The target is the bacterial type IV pilus biogenesis protein PilZ.

Target sequence: MIDLVVNFDTLHQLYRAYMPFIQPAGLFIATSESHYLGQELTIAYQLPGSVNKHEFQGMVVWINPLGASGGRPAGIGIKILSDAELHKQHIETLLARELASGDLTCTM

Starting nanobody, numbered sequentially along the chain: QLQLVESGGGLVQAGGSMRLSCAASRNSMFSLIGWHRQAPGKQRELVAKIMAAATVYADSVKGRFTISRDNTKNTVYLQMNSLKVEDTAVYYCAAEPWFSKQWYWGQGTQVTVSS

Predicted structure:
């Protein structure tokens, strides 16, 4: 049973959603649905350029309310509980490509 | 307001080592952070950047410099080994906090490598 589904269409969307400061790994999921800290959810996600669907058990560790500064929508930060190193590896491999291309470089 | 403060610069002889630190002024969660440098008369150039475990280095510093991150201290380090006179520059820390689309820069720290 899937509680939330997120499809990342671009590497930039994945970059903005990935929370590397959450150990072992985290994802931000935009949602207007109510959640609470410590809530466990089953999450399905799809990476850019792939038809494969990934699934993990996660826990809400952060809530971004509507109207928060920084330009992010309402949503939740989810700590990845199940198979975290596998999911981390999939995500970071794609983002390492983006990092090396220079698209994530500060410009003046 | 997020502030980045570089430290650890100074004078060092060629072949020596130096470690730069970049500390955030508050609890900041970085998506991407890196070091840039600007030598006299040159444009600012990327030295190294880090996101999660992924790192990218300029060709001129590969094998000599190592970027690392300590998330518990909100600090990023640049370990510089086998320093050359050509490494002489002002070194700037730059970061994109996860909460912001805006890049933030430190004030810079001078590294001078003497022969």

Every structure and outcome here is a computed prediction, and none comes from an experiment.

## Mutant 1: positions 51 and 53

Problem: In the nanobody's CDR2, Met51 rests against target Tyr15, Leu95 and Leu99, while Ala53 grazes target Glu92. What do p.Met51Leu and p.Ala53Ser do together?

Solution: They are expected to help, and this mutant becomes the current lead. Both positions keep their partners. Elsewhere, binder Met29 replaces binder Phe99 against target Trp62, and binder Lys49 gains a hydrogen bond to the backbone of target Leu104. Leucine may fill the hydrophobic patch with less flexibility to lose, though neither substitution is tested alone.

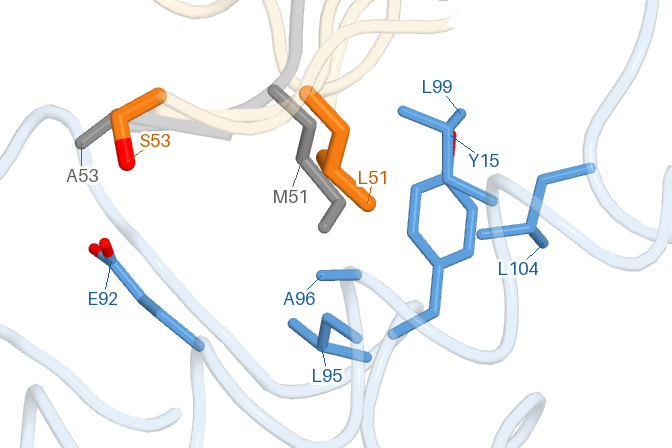
Substitutions p.Met51Leu and p.Ala53Ser, with old side chains in gray, new ones in orange, and target Tyr15, Glu92, Leu95 and Leu99 in blue. Throughout, dashed lines are the polar contacts of just the one model drawn; the text goes by what most predictions agree on, which may be fewer bonds.

## Mutant 2: positions 49 and 51

Problem: Binder Lys49 lies along target Leu99 and hydrogen-bonds to the target backbone at Leu99 and Leu104. Binder Leu51 covers target Tyr15, Leu95 and Leu99. How do p.Lys49Arg and p.Leu51Val fare?

Solution: The pair is expected to hurt, so the lead stays. No reliable binding arrangement emerges. Valine may be too short, or arginine's broad tip may fit poorly.

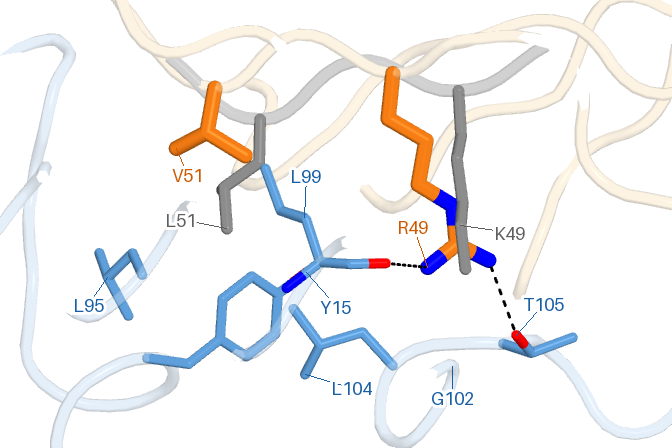
Substitutions p.Lys49Arg and p.Leu51Val beside target Tyr15, Leu95, Leu99 and Leu104.

## Mutant 3: position 51

Problem: What if p.Leu51Trp puts a large aromatic group where the binder's leucine meets target Tyr15, Leu95 and Leu99?

Solution: Little difference is expected, and leucine stays. Tryptophan additionally reaches target Tyr18 and Glu92, but binder Ser31 and Leu32 both lose target Tyr15, and the latter also loses target Leu104. The gains and losses plausibly cancel.

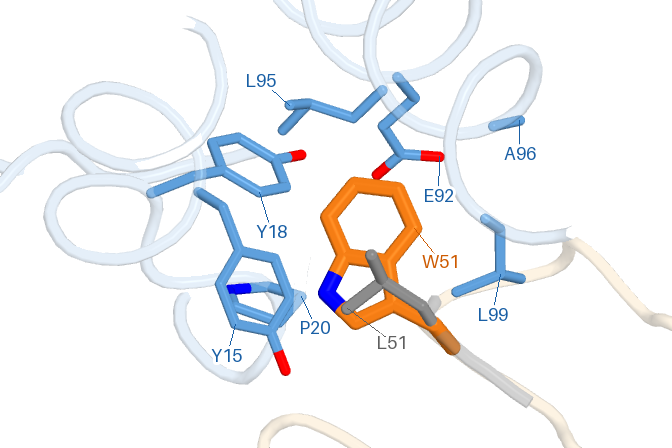
Substitution p.Leu51Trp among target Tyr15, Tyr18, Glu92, Leu95 and Leu99.

## Mutant 4: positions 98 and 100

Problem: In CDR3, binder Trp98 nestles among target Met19, Phe21, Phe28, Trp62 and Arg72, with hydrogen bonds to Arg72 and the Arg16 backbone. Binder Ser100 only brushes target Arg16, Gly70 and Arg72. What follows from p.Trp98Leu with p.Ser100Thr?

Solution: This is expected to hurt badly, and neither substitution is kept. The nanobody can no longer be placed with confidence. Given how much the tryptophan touches, its removal is the likelier cause.

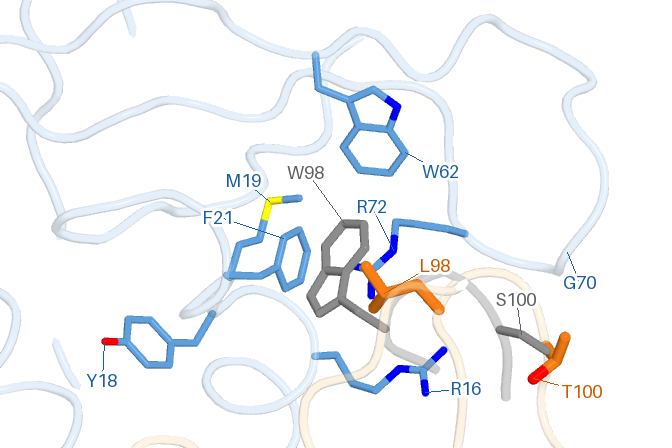
Substitutions p.Trp98Leu and p.Ser100Thr near target Arg16, Met19, Phe21, Trp62 and Arg72.

## Mutant 5: positions 55 and 98

Problem: Binder Thr55 skims target Leu99, while binder Trp98 occupies the largely aromatic pocket. What happens with p.Thr55Phe and p.Trp98Asp?

Solution: Together they are expected to hurt severely, leaving the lead unchanged. There is no dependable complex to inspect, but burying aspartate's charge among hydrophobic side chains would probably be costly. The phenylalanine's own effect is unknown.

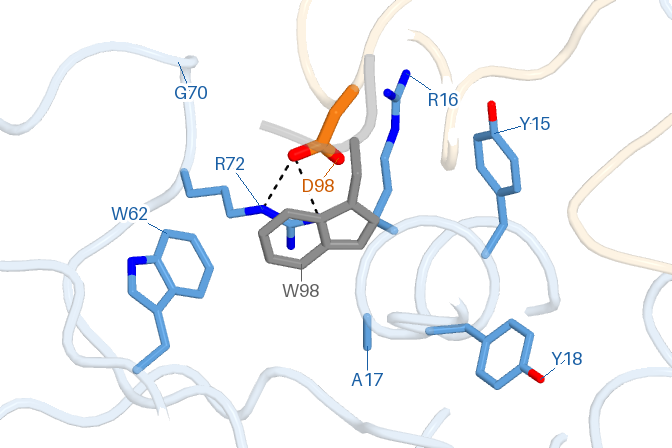
Substitution p.Trp98Asp with target Arg16, Tyr18, Trp62 and Arg72.

## Mutant 6: positions 28 and 32

Problem: In CDR1, binder Ser28 has no consistent partner, and binder Leu32 leans on target Tyr15 and Leu104. What should we expect of p.Ser28Gly and p.Leu32Trp?

Solution: We should expect them to hurt greatly, and both are dropped. The binding geometry becomes uncertain. Tryptophan could crowd the interface, or glycine could loosen the loop.

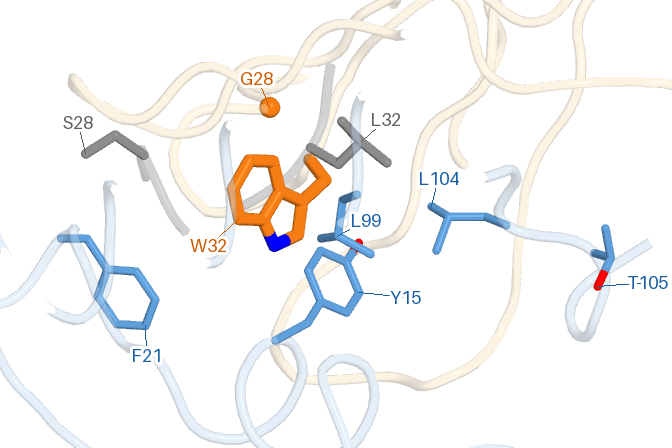
Substitutions p.Ser28Gly and p.Leu32Trp alongside target Tyr15, Phe21, Leu99 and Leu104.

## Mutant 7: position 56

Problem: Binder Val56 sits against target Leu99. Does the extra carbon of p.Val56Leu matter?

Solution: The substitution is expected to be about neutral and is not adopted. Leucine touches the same target residue and finds no other, so it seems to do the same job as valine.

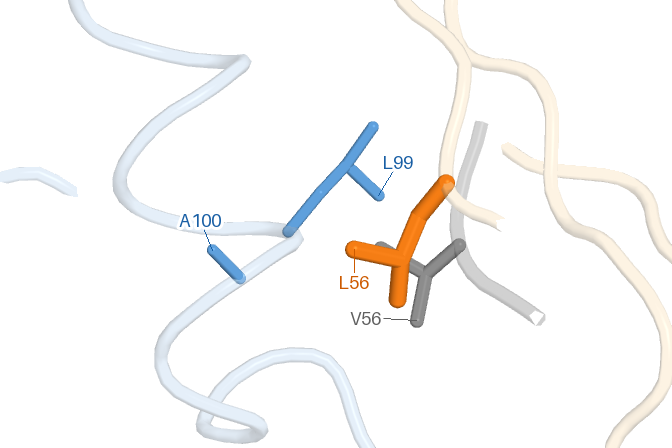
Substitution p.Val56Leu next to target Leu99 and Ala100.

## Mutant 8: positions 96 and 100

Problem: Binder Glu96 makes a hydrogen bond to target Tyr15 and a salt bridge to target Arg16. Binder Ser100 lightly touches target Arg16, Gly70 and Arg72. Where do p.Glu96Ser and p.Ser100Trp take us?

Solution: They are expected to hurt, so the current lead stands. The model settles on no clear placement. Serine is short and uncharged, which suggests that glutamate's polar links are missed, although tryptophan's bulk could also interfere.

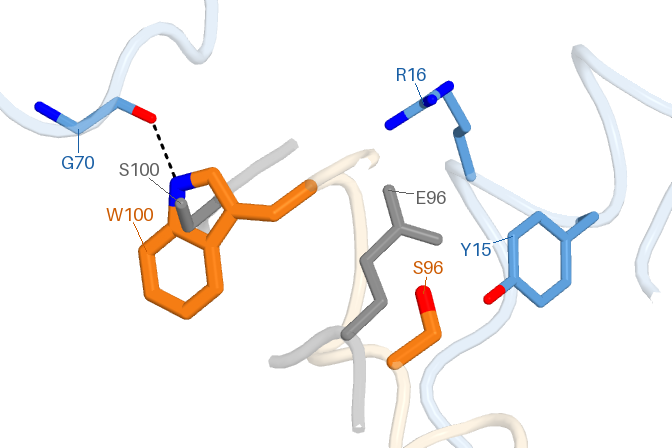
Substitutions p.Glu96Ser and p.Ser100Trp near target Tyr15, Arg16 and Gly70.

## Mutant 9: position 52

Problem: Binder Ala52 presses against target Glu92. What comes of removing its methyl group with p.Ala52Gly?

Solution: Removing it is expected to help, making this the current lead. Glycine only grazes target Pro20 and Glu92, but neighbouring binder Ser53 now hydrogen-bonds to target Lys88 and, through its backbone, to target Glu92. Contacts with target Ala96 and Leu104 are lost. Glycine's small size or backbone freedom may let CDR2 settle better against the helix.

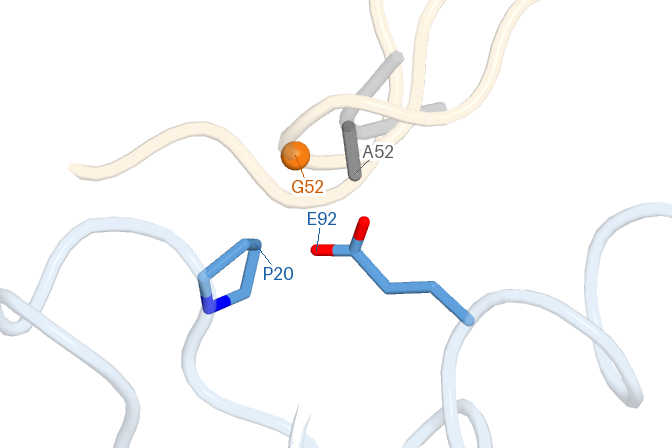
Substitution p.Ala52Gly beside target Pro20 and Glu92.

## Mutant 10: positions 30 and 98

Problem: Binder Phe30 just reaches target Pro20 and Phe21. Binder Trp98 fills its pocket and bonds to the target backbone at Arg16 and Tyr18. What is the effect of p.Phe30Leu with p.Trp98Gln?

Solution: The combination is expected to hurt and is set aside. The nanobody shifts, with its Leu30 against target Pro20 and Phe21. Its Gln98 bonds to the backbone of target Tyr15 and Tyr18 but gives up the pocket contacts, and its Lys49 and Leu51 leave target Leu99. New hydrogen bonds apparently cannot repay the lost packing.

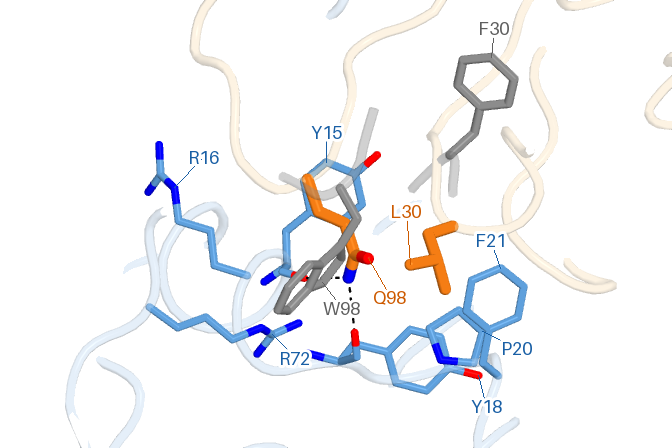
Substitutions p.Phe30Leu and p.Trp98Gln, with the old binder overlaid on the new pose, near target Tyr15, Tyr18, Pro20 and Phe21.

## Mutant 11: positions 49 and 96

Problem: Binder Lys49 rests on target Leu99, and binder Glu96 engages target Tyr15 and Arg16. How does the design respond to p.Lys49Leu and p.Glu96Asp?

Solution: These substitutions are expected to hurt a great deal, and the lead holds. No trustworthy complex results. Aspartate keeps the charge but may lack the reach to serve both partners; the loss of lysine could also contribute.

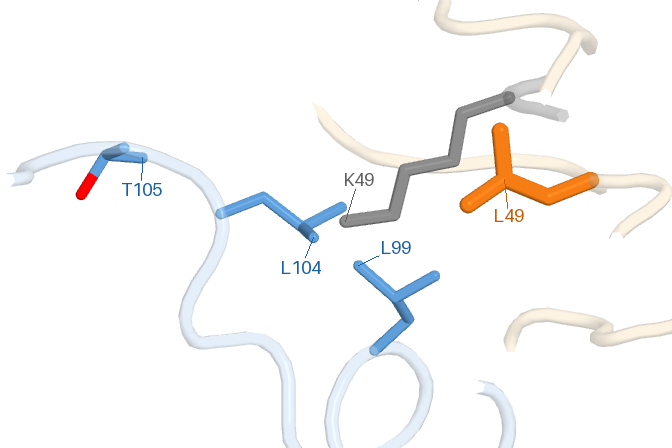
Substitution p.Lys49Leu with target Leu99, Leu104 and Thr105.

## Mutant 12: positions 52 and 98

Problem: Binder Gly52 hardly meets target Pro20 and Glu92, whereas binder Trp98 is surrounded by its pocket. What do p.Gly52Tyr and p.Trp98Met bring?

Solution: Both are discarded, as the pair is expected to hurt sharply. In a shifted pose, tyrosine contacts target Tyr18, Pro20, Glu92 and Leu95, but binder Ser53 loses both hydrogen bonds. Methionine keeps target Met19 and Phe21 while missing Phe28 and Trp62. An underfilled pocket and a displaced CDR2 may share the blame.

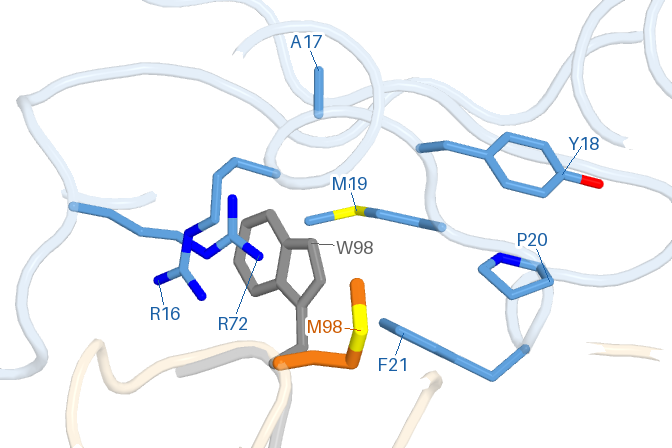
Substitution p.Trp98Met among target Arg16, Met19, Phe21 and Arg72.

## Mutant 13: positions 56 and 97

Problem: Binder Val56 now touches target Leu99 and Ala100, and binder Pro97 makes no lasting target contact. What about p.Val56Tyr together with p.Pro97Gly?

Solution: This mutant is expected to help greatly and becomes the current lead. Tyrosine keeps valine's partners, and glycine has no steady contact. However, binder Phe99 gains target Gly70 and Arg72, and binder Ser31 hydrogen-bonds to target Tyr15. Replacing proline may free CDR3 to fit better, or tyrosine may cover its patch more fully; the two effects cannot be separated.

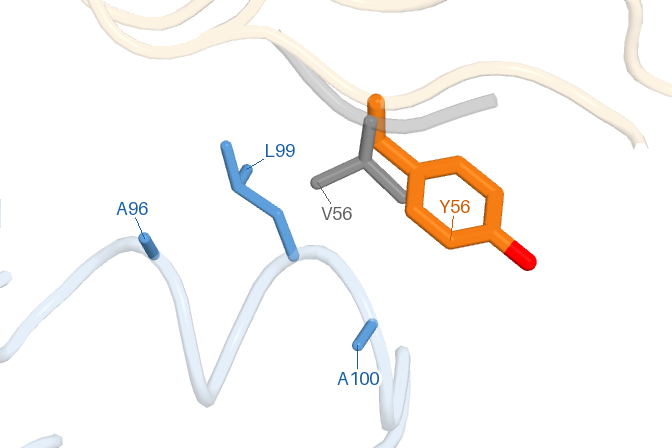
Substitution p.Val56Tyr beside target Ala96, Leu99 and Ala100.

## Mutant 14: position 98

Problem: Now preceded by glycine, binder Trp98 still contacts target Met19, Phe21, Phe28, Trp62 and Arg72. What does p.Trp98Leu do alone?

Solution: It is expected to hurt severely, so tryptophan remains. Leucine touches target Arg16, Met19 and Phe21 but loses Phe28, Trp62, Arg72 and the bond to the Tyr18 backbone. Hydrophobicity alone seems insufficient, and the pocket probably needs the breadth of the indole ring.

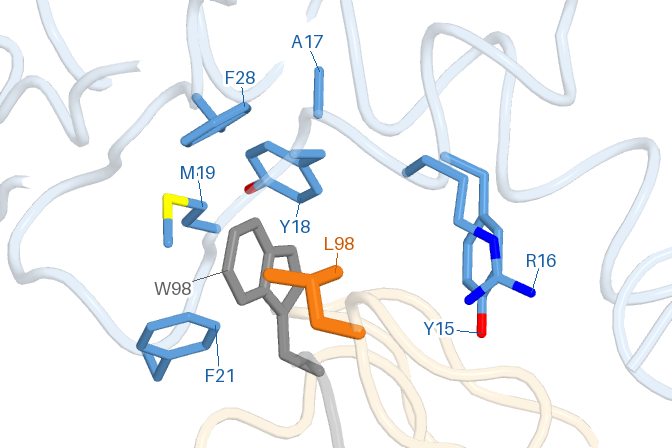
Substitution p.Trp98Leu with target Arg16, Met19, Phe21 and Phe28.

## Mutant 15: position 49

Problem: Binder Lys49 lies against target Leu99 and bonds to its backbone. How does p.Lys49Trp compare?

Solution: No appreciable change is expected, and lysine is retained. Tryptophan covers target Ala96 and Leu99 without the hydrogen bond, while binder Leu51 and Tyr56 lose their hold on target Leu99. The ring seems mostly to take over packing that its neighbours already supply.

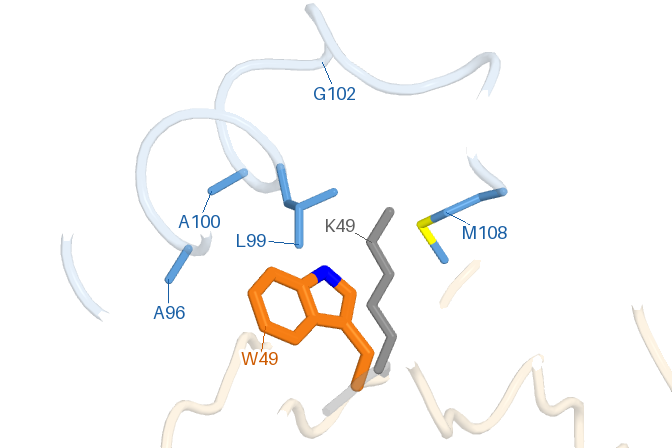
Substitution p.Lys49Trp near target Ala96, Leu99 and Ala100.

## Mutant 16: positions 51 and 53

Problem: Binder Leu51 contacts target Tyr15, Tyr18, Leu95 and Leu99, and binder Ser53 bonds to target Lys88 and Glu92. What results from p.Leu51Tyr and p.Ser53Glu?

Solution: The pair is expected to hurt badly and is not carried forward. Tyrosine keeps leucine's partners, adding target Pro20 and a bond to the target's Tyr15 backbone. Glutamate forms a salt bridge with target Lys88 but also lies near target Glu85 and Glu92. Since position 51 tolerates tryptophan, charge repulsion is a likelier cause than bulk, although tyrosine's hydroxyl could also be costly to bury.

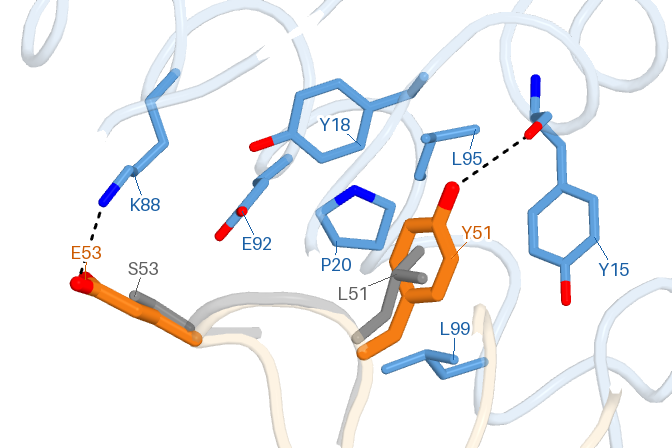
Substitutions p.Leu51Tyr and p.Ser53Glu among target Tyr15, Tyr18, Lys88, Glu92 and Leu95.

## What PilZ wants from a binder

The best design overall is mutant 13, which carries p.Met51Leu, p.Ala52Gly, p.Ala53Ser, p.Val56Tyr and p.Pro97Gly. It is predicted to be far better than the start, with a confidently modelled interface.

Final sequence: QLQLVESGGGLVQAGGSMRLSCAASRNSMFSLIGWHRQAPGKQRELVAKILGSATYYADSVKGRFTISRDNTKNTVYLQMNSLKVEDTAVYYCAAEGWFSKQWYWGQGTQVTVSS

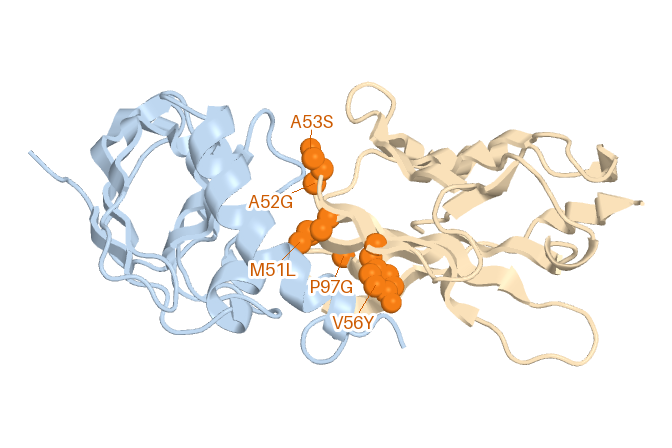
The final complex, with the target in pale blue, the binder in pale orange, and side chains that differ from the start as orange spheres.

Above all, the predictions favor tryptophan at binder position 98, filling the pocket of target Met19, Phe21, Phe28, Trp62 and Arg72. Every mutant that replaces it fares worse. Nearby, they favor keeping binder Glu96, which bonds to target Tyr15, and adopting binder Gly97, although both positions are varied only in pairs.

Along the target helix from Lys88 to Ala100, they favor a mixed CDR2 surface. Binder Leu51 and Tyr56 cover the hydrophobic area around target Leu99, while a tiny Gly52 and an uncharged Ser53 on the binder face target Lys88 and Glu92. Of these, only the glycine shows its benefit in isolation.

The predictions argue against shrinking binder Trp98 and, less firmly, against shortening binder Glu96, enlarging binder Leu32 or placing an acid at binder position 53. Tryptophan at binder position 49 or 51 brings no expected gain, apparently because its new contacts come at its neighbours' expense.